A binder for this site on a DeoR family transcriptional regulator from Alphaproteobacteria faces mixed chemistry. Acidic and basic side chains lie among alanines, prolines and exposed backbone, so the binder has to cover small nonpolar patches while accommodating charges of both signs. All structures and binding effects here come from a structure prediction model, and are presumably sensible estimates rather than measurements.

Target sequence: MLNSSRKALLLDRLTRDGQLVVASLSAELGVSEDTLRRDLRELAVQGKLVRVHGGAVPASPTHVSLDRRRALHAEDKQGLAQVAADLIADGMIVLVDGGTTHMHIAAALPLTRRATVVTHSPGLAASFEFHVGIDVVLIGGRIFRHSMVALGPEAGLAFAKVKADLCLLGVTGLHPAHGLTTGDPGEAEIKQIMVEAAAETAVLVTADKIGQISPWRIAPLEALSTLVSHGDRPDWLPPSVHHVKV

Starting binder: MTIEEYAKIRTARYLERAGSESLDEEEVRLLESYIRRYEEMKASGEITGENERYYRRKAVKDFLRALEALRAAR

Predicted structure:
Amino acid sequence: MLNSSRKALLLDRLTRDGQLVVASLSAELGVSEDTLRRDLRELAVQGKLVRVHGGAVPASPTHVSLDRRRALHAEDKQGLAQVAADLIADGMIVLVDGGTTHMHIAAALPLTRRATVVTHSPGLAASFEFHVGIDVVLIGGRIFRHSMVALGPEAGLAFAKVKADLCLLGVTGLHPAHGLTTGDPGEAEIKQIMVEAAAETAVLVTADKIGQISPWRIAPLEALSTLVSHGDRPDWLPPSVHHVKV
Amino acid sequence: MTIEEYAKIRTARYLERAGSESLDEEEVRLLESYIRRYEEMKASGEITGENERYYRRKAVKDFLRALEALRAAR
């Protein structure tokens, strides 16, 4: 099989299956695992996938710098943030994850709202400067500069102490088989804790994240209470999950 | 809002999306078990006016997750 034909097959299978497993492909295609690893390395250099132990997964938007992520889909993010702001009712305790979509929430939230916002994002905390009714709790720790959030065990313990009504969670992948995923293991750890600490979890996603898998699992899809997105409800979304179309 | 009223709203949304008209007997007993646990916590004082919304949301979400798992196993 020609090298270029094999690479095209790998990308097609990645789209179909959501991941590539080198051992399985080697057995199926009759090609050595070393040959497949070289193919995957070349495709990863081209930005067409991300290599993981034993295979590959689709490329994720999380690899894009924070400045670029802020510019991507800005109008779409404003619409998502309006729905998120509407989910924050008076008297609620809300965990708000970092992320470029969530940075639009304060602008969409009435200045008269009375709630508690708990976040590990210094930028998000600062965005509530003029919301005098919002009690802002900033969870500190070592800043992960890629997304400008505090990570580490101290941040995790602080989130774990909260009994929150709602978590507004940032994800880079939402997939029927792999659930909620993100691009960094330290972020995944904090996000797992945030989901557990809240009674309900809502996710706001731009279209590029639907059907996508990032390397690090946060939670199964069934942990989700509300999905906010553009377009029609994904047909694979569990009936227990409420969908809000922007 | 009572836990019963909240559960009714959330269950109706679930049934609509699941293409189902009602909960069967086993599923009703499952719902009742989650409501009973909530009411016991309220009677014991674990649930108060300050945290009632959290526990009501949690109980119904946990029921719906259990319901989904039960139906998926069939």

Each trial makes one mutation in the parent, the best binder so far. The binder has 74 residues, and all higher numbers belong to the target.

## Trial 1: Glu68 to isoleucine

Isoleucine in place of Glu68, in the binder's third helix, leaves predicted binding about the same. Glutamate only grazes the target's Glu222, Pro238, Pro239 and Ser240, and isoleucine just reaches Ser240. Neither seems to contribute much, and the parent stays.

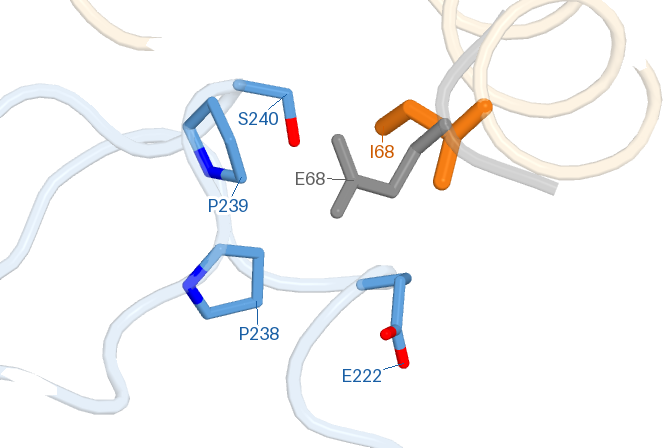
Isoleucine (orange) in place of Glu68 (gray), with target residues Glu222, Pro238, Pro239 and Ser240 in blue. Dashes in these pictures mark polar contacts in a single prediction; the text counts only contacts that most of the models share.

## Trial 2: Tyr14 to histidine

Histidine in place of Tyr14, in the first helix, is predicted to weaken binding. Tyrosine lies against the target's Pro239 and Ser240, whereas the variant cannot be placed reliably. Aromatic rings stack well on proline, and the smaller, more polar histidine may cover it less well. Tyr14 is kept.

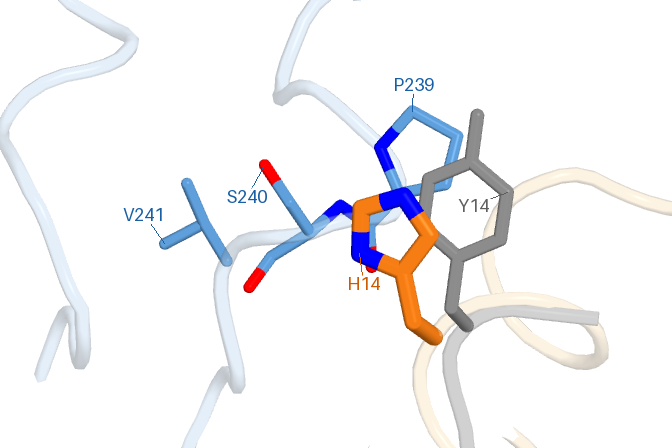
Histidine in place of Tyr14, laid onto the parent's pose beside target Pro239, Ser240 and Val241.

## Trial 3: Ala18 to methionine

With methionine in place of Ala18, expected affinity hardly changes. Both side chains reach from the first helix to the target's Pro239, so the extra length apparently adds little, despite some shifted contacts elsewhere. The parent keeps alanine.

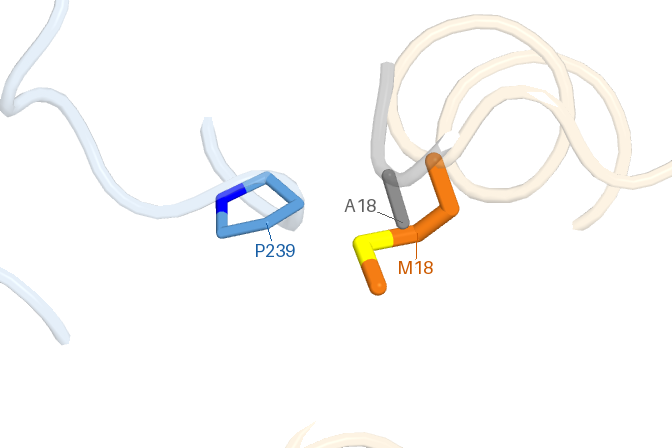
Methionine in place of Ala18, beside target Pro239.

## Trial 4: Glu68 to glutamine

The predicted effect of glutamine in place of Glu68 is neutral. Like glutamate, it only skims the target, here at Glu222 and Pro239. This suggests that the charge matters little in such a loose arrangement, and the mutation is not kept.

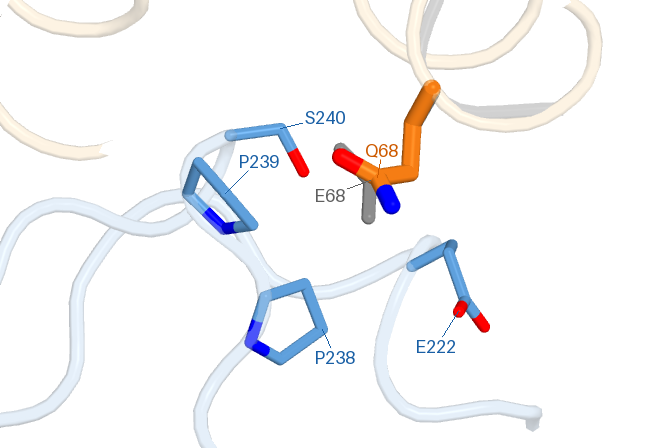
Glutamine in place of Glu68, near target Glu222, Pro238, Pro239 and Ser240.

## Trial 5: Lys58 to histidine

Histidine in place of Lys58, in the third helix, makes the design less likely to bind, by the model. Lysine rests against the target's Ala199, and the variant's position is uncertain. A short, rigid ring may be unable to reproduce the flexible chain's contact. Lys58 stays.

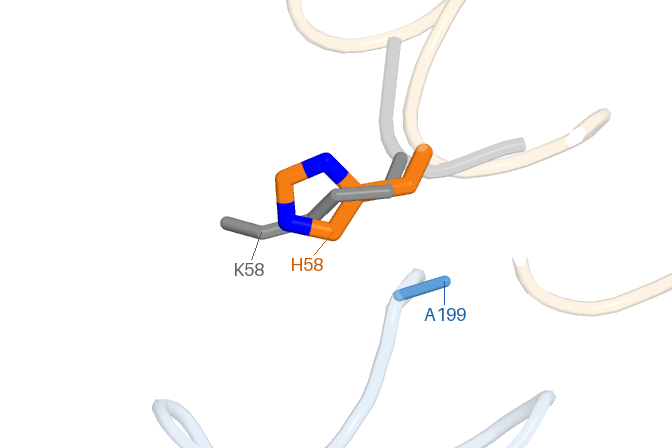
Histidine in place of Lys58, near target Ala199.

## Trial 6: Arg65 to leucine

Leucine in place of Arg65, also in the third helix, is expected to leave affinity much as it is. Arginine brushes the target's Glu222 and Ala223. Leucine sits more closely against Glu222, and binder Lys61 gains a hydrogen bond to Ser225, but these contacts bring no evident benefit. The parent is unchanged.

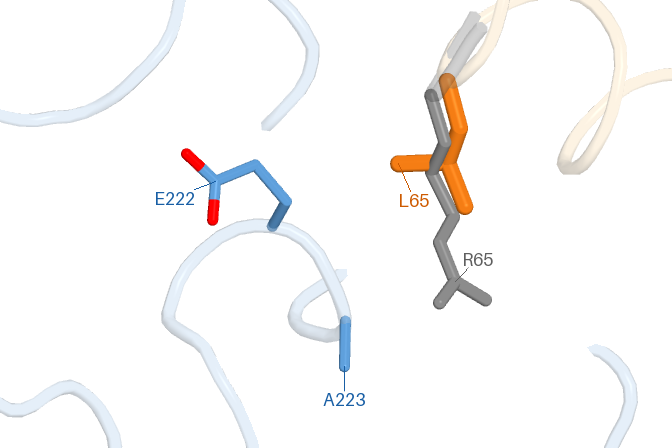
Leucine in place of Arg65, near target Glu222 and Ala223.

## Trial 7: Arg57 to alanine

With alanine in place of Arg57, predicted binding is weaker. This third-helix arginine lies against the target's Glu200 and forms a salt bridge with it. The variant has no dependable placement, probably because a methyl group supplies neither the reach nor the charge. Arg57 is retained.

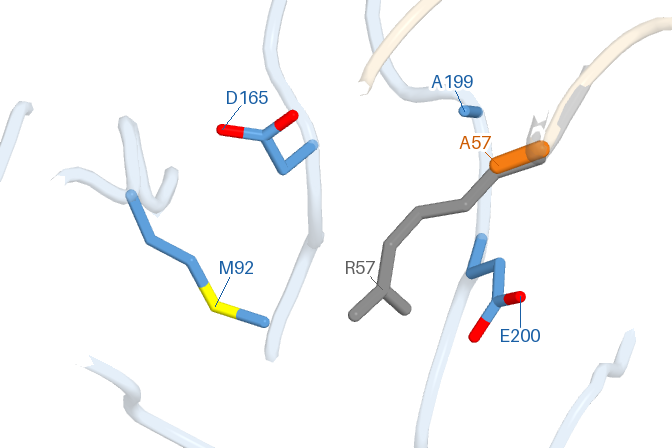
Alanine in place of Arg57, with target Met92, Asp165, Ala199 and Glu200.

## Trial 8: Arg17 to aspartate

Aspartate in place of Arg17, in the first helix, is predicted to strengthen binding greatly. Arginine touches the target's Pro239 and Arg233, bringing positive charges close together. Aspartate keeps both contacts and forms a salt bridge with Arg233, so turning repulsion into attraction is the likely cause.

Elsewhere, binder Arg13 now meets His242, Glu68 settles against Pro239, and Arg65 hydrogen bonds to the backbone of Glu222. This variant becomes the parent.

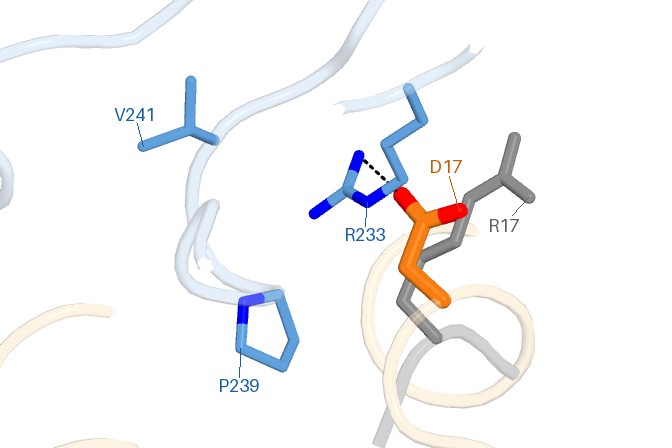
Aspartate in place of Arg17, with target Arg233, Pro239 and Val241.

## Trial 9: Tyr54 to aspartate

Aspartate in place of Tyr54 is expected to reduce affinity sharply. This third-helix tyrosine covers the target's Lys163, Ala164 and Ala199, and the model finds no convincing arrangement for the variant. Aspartate presumably leaves that largely nonpolar patch uncovered while bringing negative charge near the target's Asp165. Tyr54 stays.

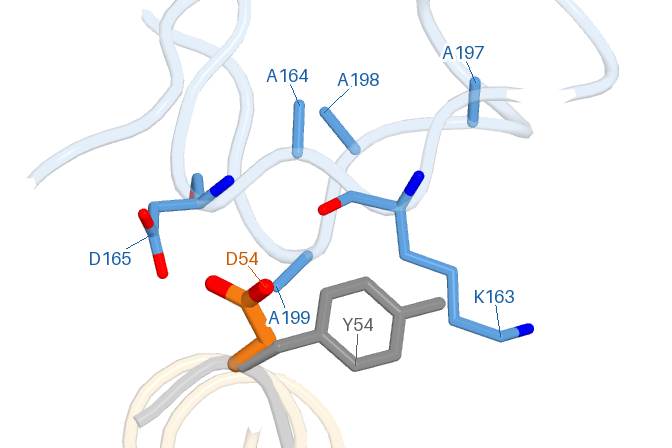
Aspartate in place of Tyr54, laid onto the parent's pose near target Lys163, Ala164, Asp165 and Ala199.

## Trial 10: Arg13 to glutamine

Glutamine in place of Arg13, in the first helix, has a large positive predicted effect. Both residues lie against the target's His242. Binder Arg10 gains a hydrogen bond to the backbone of Ser225, while Arg65 loses its hold on Glu222. These contacts do not explain so large a gain, though less positive charge near His242 and Arg233 may help. Gln13 is carried forward.

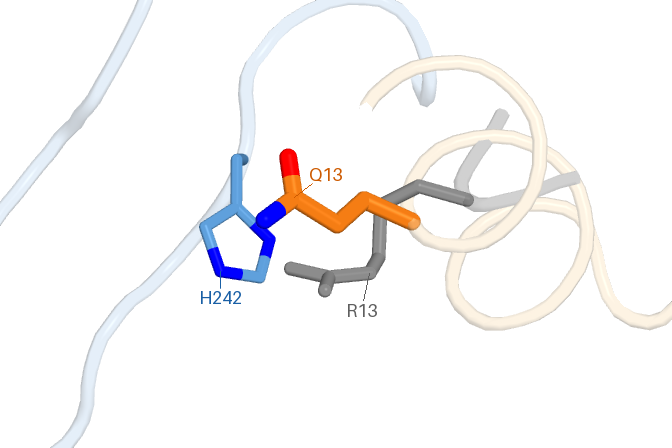
Glutamine in place of Arg13, beside target His242.

## Trial 11: Glu68 to lysine

For lysine in place of Glu68, the predicted effect is negative. The parent's glutamate rests on the target's Pro239, whereas lysine moves to Pro238 and forms a salt bridge with Glu222. The contacts give no clear reason for the loss, although exposed salt bridges often contribute little. The mutation is dropped.

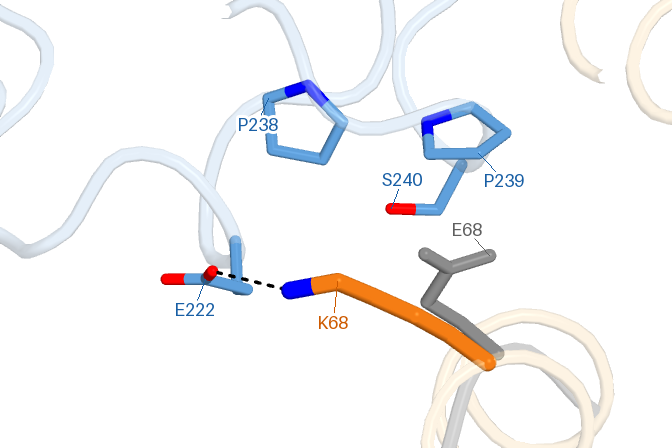
Lysine in place of Glu68, with target Glu222, Pro238, Pro239 and Ser240.

## Trial 12: Glu68 to aspartate

Aspartate in place of Glu68 is expected to enhance affinity. The contact shifts from the target's Pro239 to Ser240, with hydrogen bonds to both its side chain and its backbone. The charge is unchanged, so the shorter chain probably positions the carboxylate better.

Binder Asp17 also trades Pro239 for His242, Leu64 meets Ser240, and Arg65 regains its hydrogen bond to the Glu222 backbone. This is the new parent.

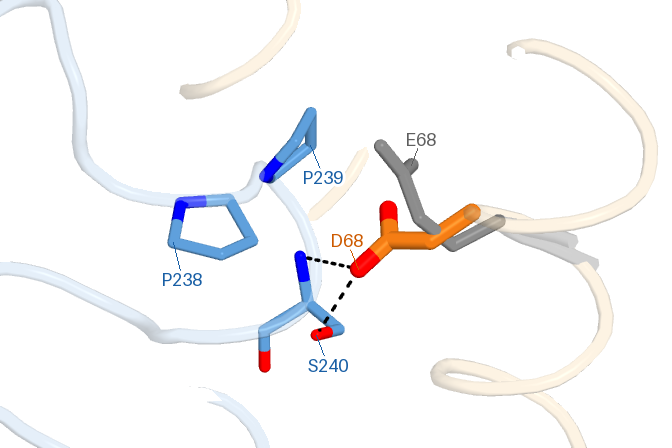
Aspartate in place of Glu68, with target Pro238, Pro239 and Ser240.

## Trial 13: Asp68 to methionine

Methionine in place of Asp68 is predicted to weaken binding. It lies across the target's Glu222, Pro238 and Pro239, giving up aspartate's hydrogen bonds to Ser240. Binder Asp17 slips from His242 back to Pro239 and Leu64 leaves Ser240, although Arg10 gains a bond to that serine's backbone. The new contacts apparently fail to repay the losses, and Asp68 remains.

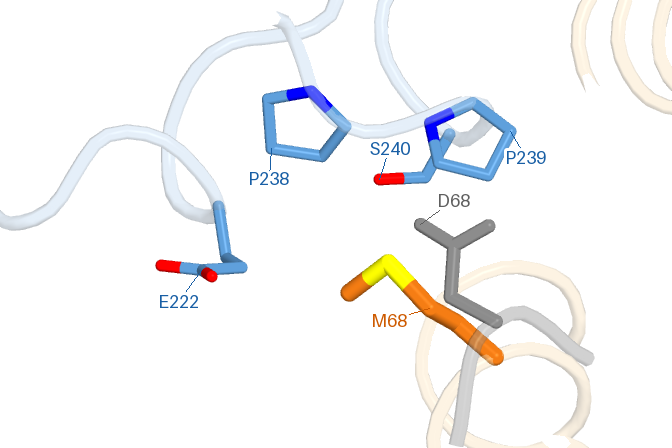
Methionine in place of Asp68, with target Glu222, Pro238, Pro239 and Ser240.

## Trial 14: Asp17 to isoleucine

With isoleucine in place of Asp17, the design is less likely to bind, by the model. Isoleucine touches the target's Arg233 and Pro239 but loses the salt bridge to Arg233 and the hydrogen bond to His242. Together with trial 8, this suggests that the carboxylate helps beyond merely removing a repulsion. Asp17 is kept.

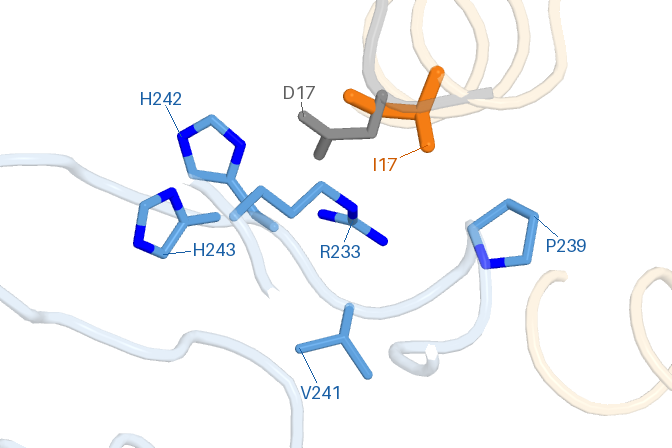
Isoleucine in place of Asp17, with target Arg233, Pro239 and His242.

## Trial 15: Asp68 to leucine

Leucine in place of Asp68 leaves predicted binding roughly level. It exchanges the Ser240 hydrogen bonds for contact with the target's Pro238 and Pro239, and other contacts shift as they do with methionine. A nonpolar fit may compensate here, though the contacts do not show why leucine manages this and methionine does not. The parent stays.

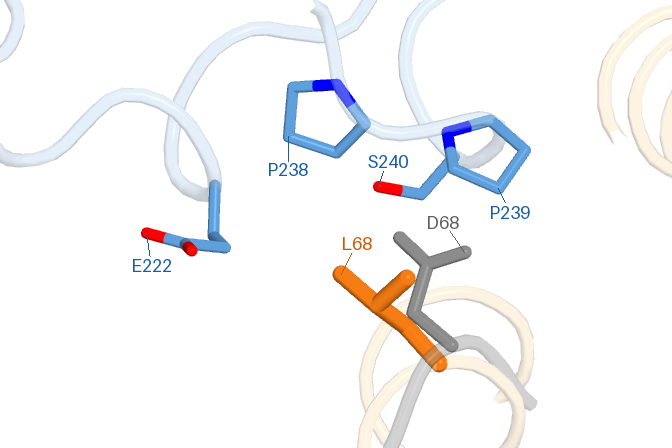
Leucine in place of Asp68, with target Glu222, Pro238, Pro239 and Ser240.

## What the predictions favor

The best design is that of trial 12, which carries Gln13, Asp17 and Asp68 and is predicted to bind far more strongly than the start, with a confidently modelled interface.

Final binder: MTIEEYAKIRTAQYLEDAGSESLDEEEVRLLESYIRRYEEMKASGEITGENERYYRRKAVKDFLRALDALRAAR

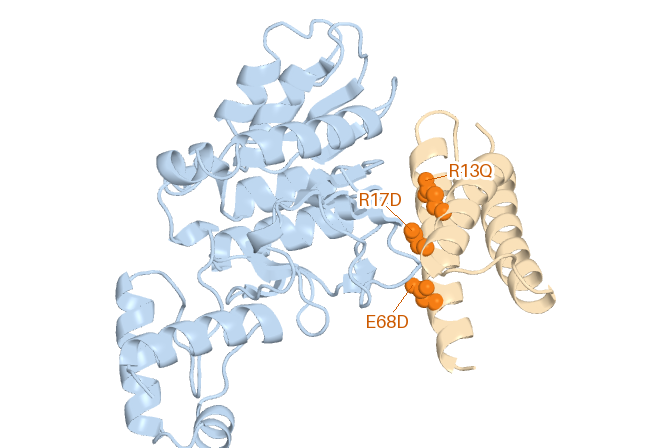
The final complex, with the target pale blue, the binder pale orange and the side chains that differ from the start as orange spheres.

On the binder's first helix, the predictions favor an acid at position 17 facing the target's Arg233, glutamine over arginine at 13 beside His242, and tyrosine at 14 against Pro239. On the third helix, they favor tyrosine at 54 over Lys163 and the nearby alanines, arginine at 57 paired with Glu200, and lysine over histidine at 58. Position 68 does best with aspartate bonded to Ser240, or about equally with leucine against the prolines. Binder Tyr6, Arg10, Arg53 and Lys61 add polar contacts that no trial tests directly.

The changes to avoid, by the model, are positive charge at 13, 17 or 68, isoleucine at 17, methionine at 68, and the smaller replacements tried at 14, 54 and 57. Methionine at 18 and leucine at 65 bring no predicted gain.